# Fitting a minibinder to a Streptomyces carrier domain

How does a small protein grip a surface where oily side chains lie scattered among charges, hydroxyls and exposed backbone? It has to cover the nonpolar patches while giving the polar groups partners to replace the water they lose. That was the problem posed by this site on a carrier domain-containing protein from Streptomyces.

The target sequence: MTPPQSLDDDAGDIMATQLAQAWHMTFGTPPDESSNFYEAGGQSIDAARMASAAAQSLPQVEDLDAHLMTSLLNEERWADVVRSGREFIAQSPRDPDLGTAG

The starting minibinder, 92 residues long: SSEEEEAAAAAAIAERIIELIEIIERFVKYNGIKIDPRKIENAREAAEAGELLEALDLLEEIVEEVVKKTKKPKPVKKIFFKDIKELREEAQ

Co-folded model of the target and the binder:
């Protein structure tokens, strides 16, 4: 009996990777832990597009796009955006047997 | 610039204003912030009519209310007012 902790870690890793790729496409450079969305020149449409792009890989996580958009707008550091996204995914209700396959 | 270039630029700005309205709608919905939908509709109608400065004035009023009602007002204020300021500069 393997607990589904690794499934939440995988979803968090997917979210972080996709959001970092969206950041790179948006700003021309990858984020580091201290990257700040406003200081990088982010506009609210950038936050919406980046959040939507990352959330597309995890359609089973309801409201992930709205959460990530809000985090990009609110958090001062990339590390905090990622941490907030991972916490949101971990708190999302799911059955371990249904989390990835249906 | 030519009249065609000016019309295309205005239409592009209107589209960006409408996108900002949609972003604000998503933000307030997710964060449980109550905004009069009539105010939002008026801003959208102005943008659709090509009344860019009027739409931005209405949006600024909406953003002031959002900032007053949001949990973390400073980052929200900085980004949304920056969005409006940049659009206003392009529209003028």
């Amino acid at each position: 009996m393997t607990p589904p902790q690794s499934l939440d870690d995988d979803a968090g890793d997917i979210m972080a990777t996709q959001l970092a790729q969206a950041w790179h496409m948006t700003f021309g450079t990858p984020p580091d832990e201290s990257s700040n969305f406003y200081e990088a020149g982010g506009q609210s449409i950038d936050a919406a597009r980046m959040a939507s792009a990352a959330a597309q890989s995890l359609p089973q996580v309801e409201d992930l796009d709205a959460h990530l958009m809000t985090s990009l707008l609110n958090e001062e550091r990339w590390a905090d955006v990622v941490r907030s996204g991972r916490e949101f995914i971990a708190q999302s209700p799911r059955d371990p047997d249904l989390g990835t396959a249906g | 610039s030519s009249e065609e270039e000016e019309a295309a630029a205005a239409a592009a700005i209107a589209e960006r204003i409408i996108e900002l309205i949609e972003i604000i709608e998503r933000f307030v919905k997710y964060n449980g912030i109550k905004i009069d939908p009539r105010k939002i509709e008026n801003a959208r109608e102005a943008a659709e009519a090509g009344e860019l400065l009027e739409a931005l004035d209405l949006l600024e009023e909406i953003v002031e209310e959002v900032v007053k009602k949001t949990k973390k007002p400073k980052p929200v204020k900085k980004i949304f007012f920056k969005d409006i300021k940049e659009l206003r500069e392009e529209a003028q």

The binder met the target through helix 1, helix 4 and the loop leading into helix 4. Each mutant was made from the best design so far and compared with it. All structures and shifts in binding were computed, and none was checked by experiment.

## L20I and F80W

We begin at target S44, which binder F80 in helix 4 rested against and L20 in helix 1 only grazed. With L20I and F80W, the mutant was a better predicted binder, and both changes were kept.

I20 still grazed target S44, W80 lightly touched S44 and L73, and binder V76 now met that leucine. Better coverage of L73 may have helped, though neither change was tested alone.

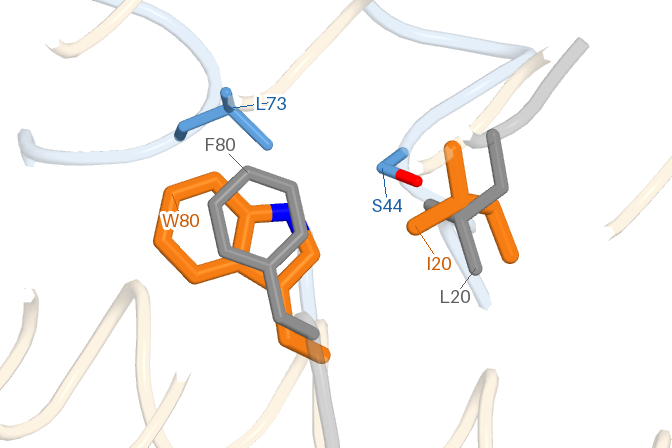
F80W and L20I near target S44 and L73, with old side chains gray, new ones orange and target residues blue. In every panel, a dashed line is a polar contact in that particular model; only those that persist from model to model count as bonds in the text.

## Y30R and K82E

Y30R replaced a helix 1 tyrosine that lay against target D63, A66, H67, T70 and F88 and hydrogen-bonded to H67. K82E reversed a helix 4 charge beside target Y38. The result was a far poorer predicted binder and was discarded.

The mutant could not be placed reliably on the target, leaving no new contacts to read. Losing the broad aromatic ring was a plausible cause, but the charge reversal could also have contributed.

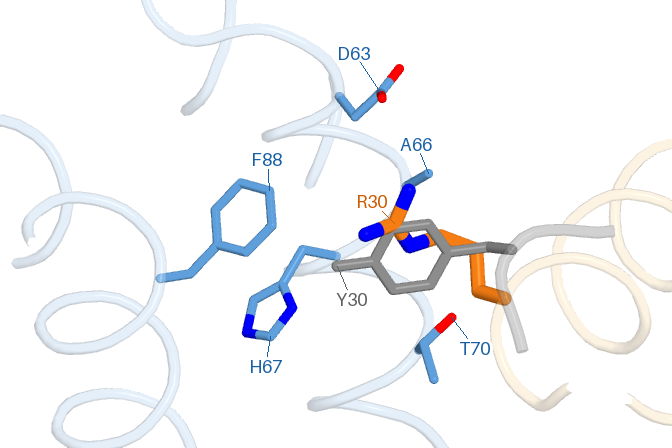
Y30R with target D63, A66, H67, T70 and F88.

## I23V

In helix 1, binder I23 touched target S44, I45, A48 and M69. Trimming it by one carbon gave a better predicted binder, so I23V was carried forward.

Valine kept all those neighbors except A48, and binder W80 settled against target S44. Perhaps the smaller side chain let the surrounding residues fit more closely.

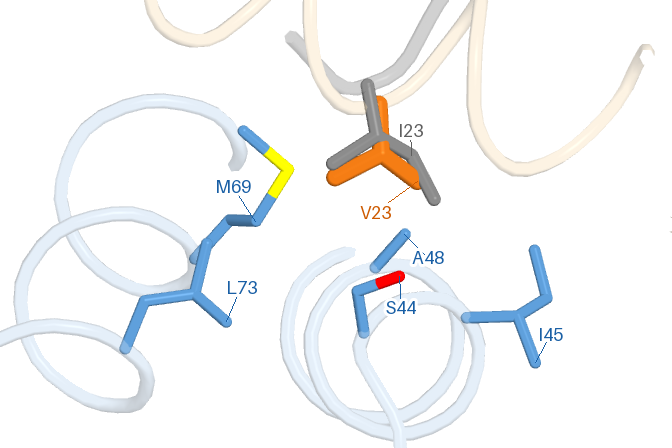
I23V among target S44, I45, A48, M69 and L73.

## I79T and D83N

Now to helix 4, where binder I79 contacted target F37, Y38, S44 and L73, and binder D83 hydrogen-bonded to both the backbone and side chain of S44. Together, I79T and D83N made a much poorer predicted binder and were dropped.

T79 touched target Y38, Q43 and S44 but lost F37 and L73. N83 met Q43 and held the S44 side chain, but not its backbone. Reduced nonpolar contact, the missing carboxylate or both could have been responsible.

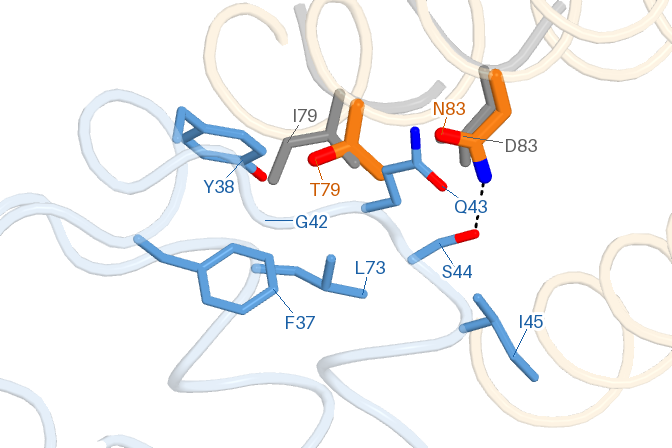
I79T and D83N with target F37, Y38, Q43, S44 and L73.

## R26V and K78F

Binder R26 in helix 1 formed a salt bridge with target D65 and leaned on M69, while K78 in helix 4 lay against target Y38. R26V and K78F made both positions hydrophobic. This mutant was a far poorer predicted binder and was set aside.

V26 touched target A66 and M69, and F78 stayed on Y38. The salt bridge was gone, and helix 1 lost contacts with target I45 and T70. That suggested a role for the arginine, without isolating it.

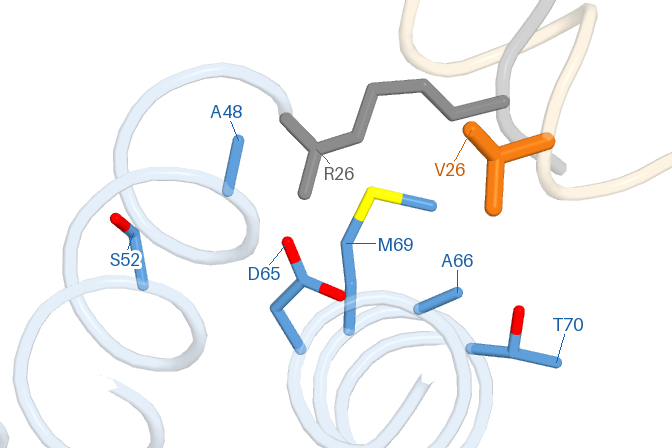
R26V near target D65, A66, M69 and T70.

## T70Y and P75Q

In the binder's loop, T70 had no steady partner and P75 rested on target N74. T70Y with P75Q produced a better predicted binder, which became the best design so far.

Y70 reached target N74. Q75 hydrogen-bonded to target N36 and the E75 backbone, touched E76, and paired backbone to backbone with N74. The backbones of binder K72 and K74 also bonded to that asparagine. Proline lacks a backbone NH, so replacing it probably helped this network form, although the tyrosine may have shared the credit.

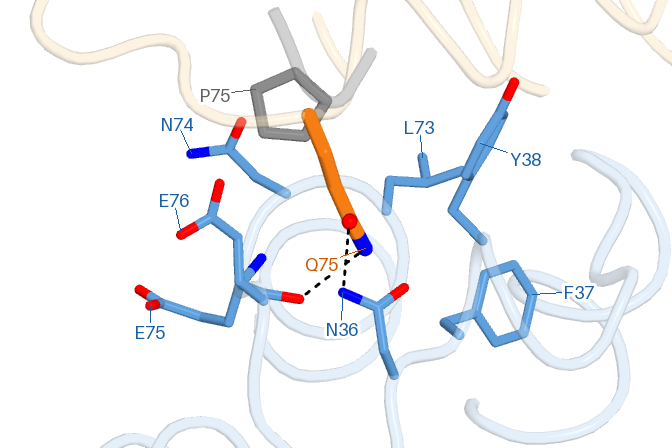
P75Q beside target N36, N74, E75 and E76.

## D83E

D83E lengthened the helix 4 acid that touched target Q43 and bonded to the backbone and side chain of S44. The mutant was a comparable predicted binder, and aspartate stayed.

E83 preserved those interactions and added some contact with S44. Apparently a carboxylate of either length could serve.

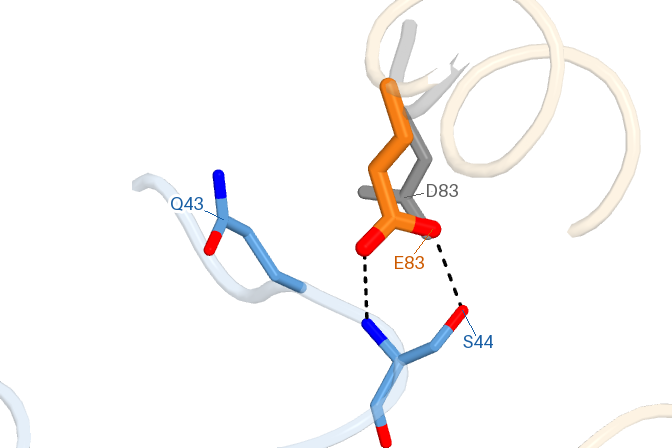
D83E with target Q43 and S44.

## V23P and K74Y

Binder V23 sat against target S44 and M69. In the loop, binder K74 touched target N74 and E76 and formed a salt bridge with E75. Introducing V23P and K74Y gave a poorer predicted binder, and neither was retained.

P23 touched target S44 and I45, but Y74 found no steady partner, and several loop hydrogen bonds to target N74 disappeared. The cost may have come from the loosened loop or from proline straining helix 1.

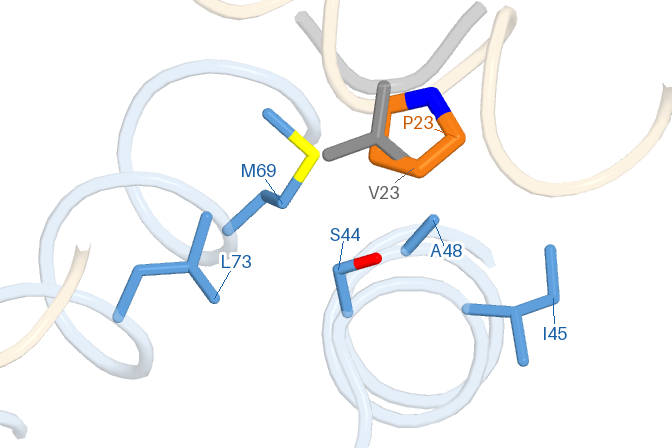
V23P among target S44, I45, A48 and M69.

## K72V and K78R

K72V altered a loop residue whose backbone bonded to target N74, and K78R altered a helix 4 neighbor of target Y38. The pair yielded a poorer predicted binder and was left behind.

R78 remained on Y38, whereas V72 made no lasting contact and binder Y70 left target N74. A branched valine might have reshaped the loop, but the contacts did not settle the cause.

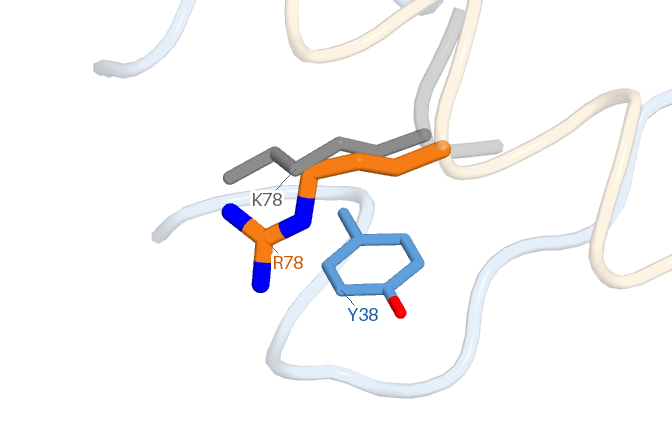
K78R beside target Y38.

## R16K

Binder R16 in helix 1 only brushed target Q43. With R16K, the mutant was neither a better nor a poorer predicted binder, so arginine remained.

K16 and binder I20 now touched target I45, while the loop traded bonds to target N74 for another salt bridge with E75. This peripheral position seemed to accept either positive side chain.

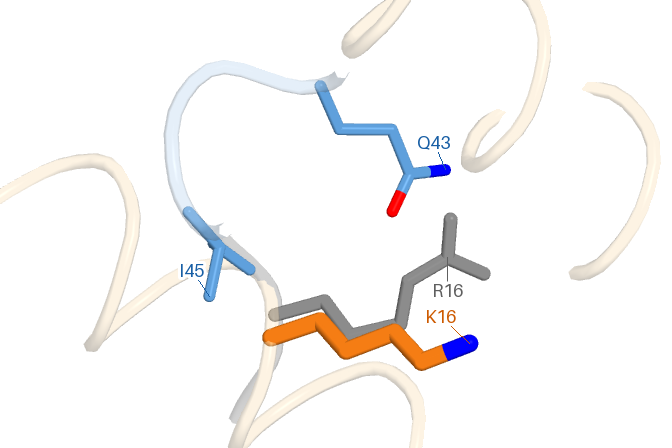
R16K near target Q43 and I45.

## I20V

One turn along the helix, I20V shortened a binder side chain that skimmed target S44. It gave a similar predicted binder and was not adopted.

Valine skimmed the same serine, and the loop shifted much as it had with R16K. Position 20 probably made too little contact for one carbon to matter.

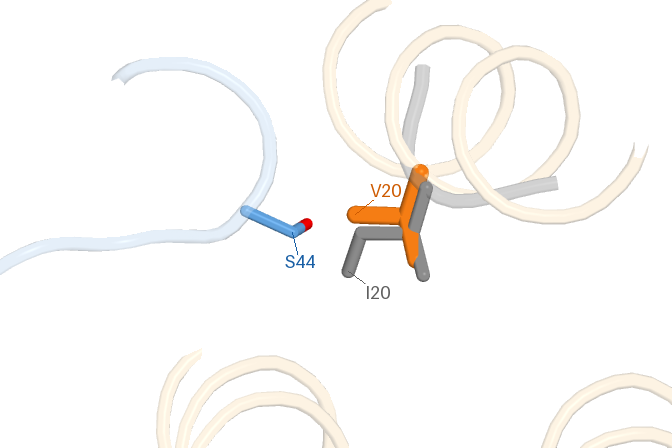
I20V beside target S44.

## K74P and Q75R

Back in the loop, binder K74 and Q75 both engaged target N74, E75 and E76, and Q75 also bonded to N36. The mutant carrying K74P and Q75R was a far poorer predicted binder and went no further.

P74 had no stable contact, and R75 touched target N74 and E76 without hydrogen bonds. Binder K72 and V76 lost their backbone bonds to the target too. The likeliest explanation was that the whole loop network had come undone.

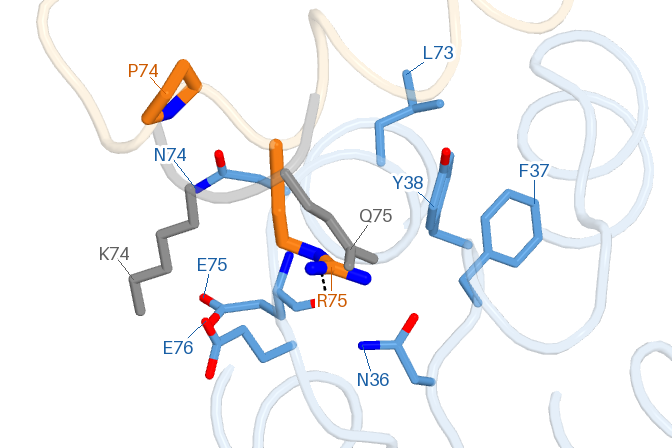
Q75R and K74P with target N36, L73, N74, E75 and E76.

## Q75Y and D83E

Q75Y replaced the loop glutamine bonded to target N36, N74 and E75, while D83E again extended the acid at target S44. This was about as good a predicted binder as the best design so far, which stood.

Y75 lay against target N36, Y38, N74 and E76 and retained the backbone pairing with N74. E83 held on to S44. At position 75, the backbone bonds appeared to matter more than glutamine's amide.

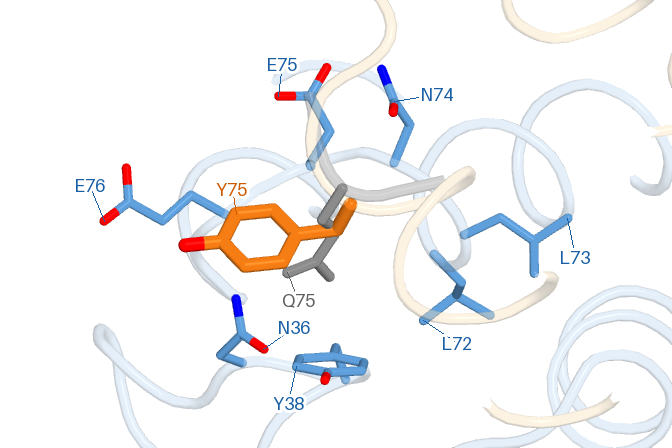
Q75Y among target N36, Y38, N74 and E76.

## N31L and E86I

Binder N31 in helix 1 hydrogen-bonded to target T70, as E86 in helix 4 did to target Q43. N31L and E86I left a roughly equivalent predicted binder and were not taken up.

Both new side chains made only glancing contact with those partners. The lost bonds may have been worth little, as is common where water competes for them.

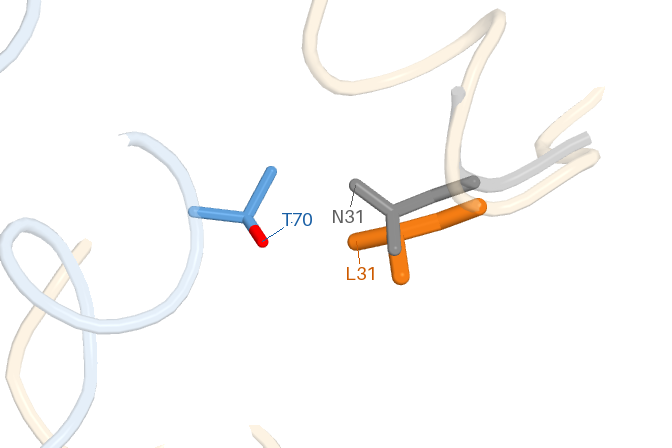
N31L beside target T70.

## Q75R and I79F

Here Q75R replaced the loop's link to target N36, N74 and E75, and I79F enlarged the helix 4 residue on target F37, Y38 and L73. A much poorer predicted binder resulted, and both changes were rejected.

R75 bonded to the backbones of target N74 and E75, but its own backbone no longer paired with N74. F79 kept its neighbors and added target G42 and Q43. Arginine may have disturbed the loop, or the ring may have been too bulky.

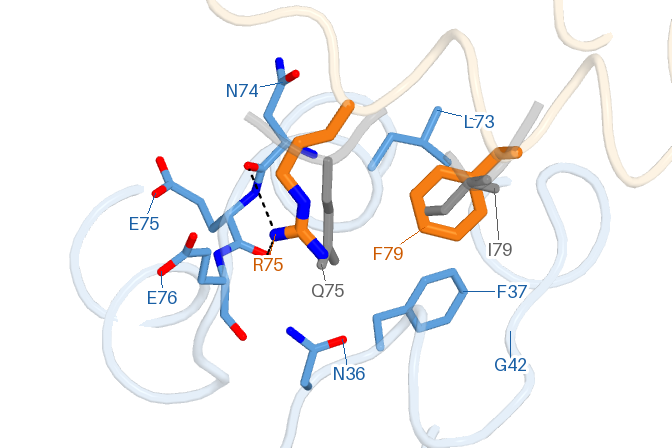
Q75R and I79F with target F37, G42, L73, N74 and E75.

## Q75T and V76I

Binder Q75 bonded to target N36, N74 and E75, and V76, at the start of helix 4, used its backbone to hold target L73 and N74. Q75T with V76I was an essentially unchanged predicted binder, so the earlier residues stayed.

T75 kept the backbone pairing with target N74, and I76 reproduced valine's contacts. Again, different side chains seemed acceptable while that pairing survived.

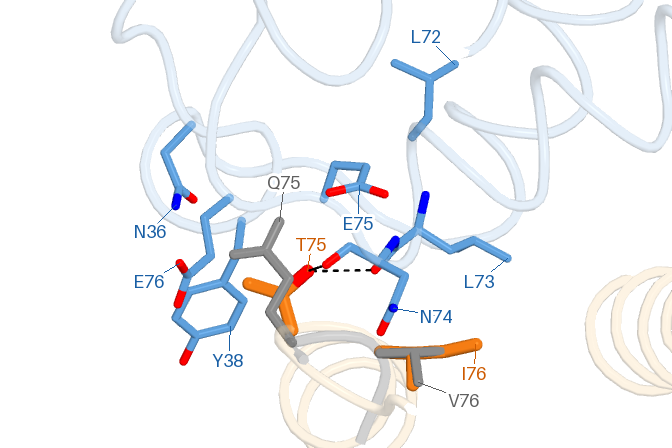
Q75T and V76I near target L73, N74 and E76.

## The resulting design and what the target wanted

The best design overall carried L20I, I23V, T70Y, P75Q and F80W. It was a far better predicted binder than the start, with a confidently modelled interface.

Its sequence: SSEEEEAAAAAAIAERIIEIIEVIERFVKYNGIKIDPRKIENAREAAEAGELLEALDLLEEIVEEVVKKYKKPKQVKKIWFKDIKELREEAQ

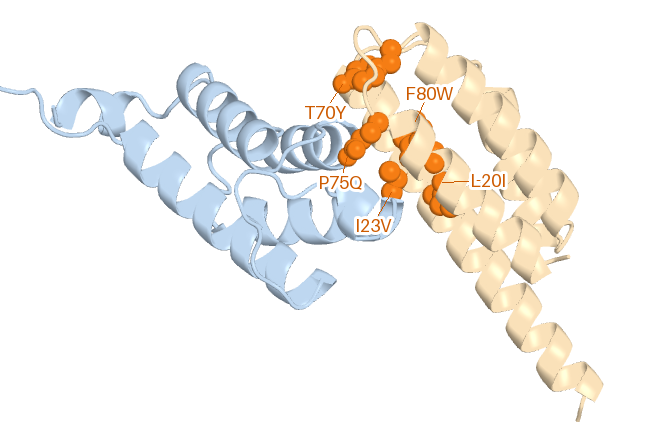
The final complex, with the target pale blue, the binder pale orange and side chains that differ from the start as orange spheres.

On binder helix 1, the predictions favored a small hydrophobic valine at 23, an arginine at 26 facing target D65, and a tyrosine at 30 against target H67. On helix 4, they favored an aliphatic isoleucine at 79 over target F37, Y38 and L73, tryptophan at 80, and either acid at 83 to hold target S44. Of these positions, only 23 and 83 were changed alone, so the other preferences remained inferences. Binder positions 16, 20, 31 and 86 tolerated the later substitutions tried there.

The predictions disfavored mutants that put proline at binder position 23 or 74, arginine at 75, or threonine or phenylalanine at 79, as well as those that replaced R26, Y30 or the lysines at 72, 74, 78 and 82, always as part of a paired change. In the loop, they favored Y70 together with a residue at 75 whose backbone could pair with target N74, as glutamine, tyrosine and threonine all did.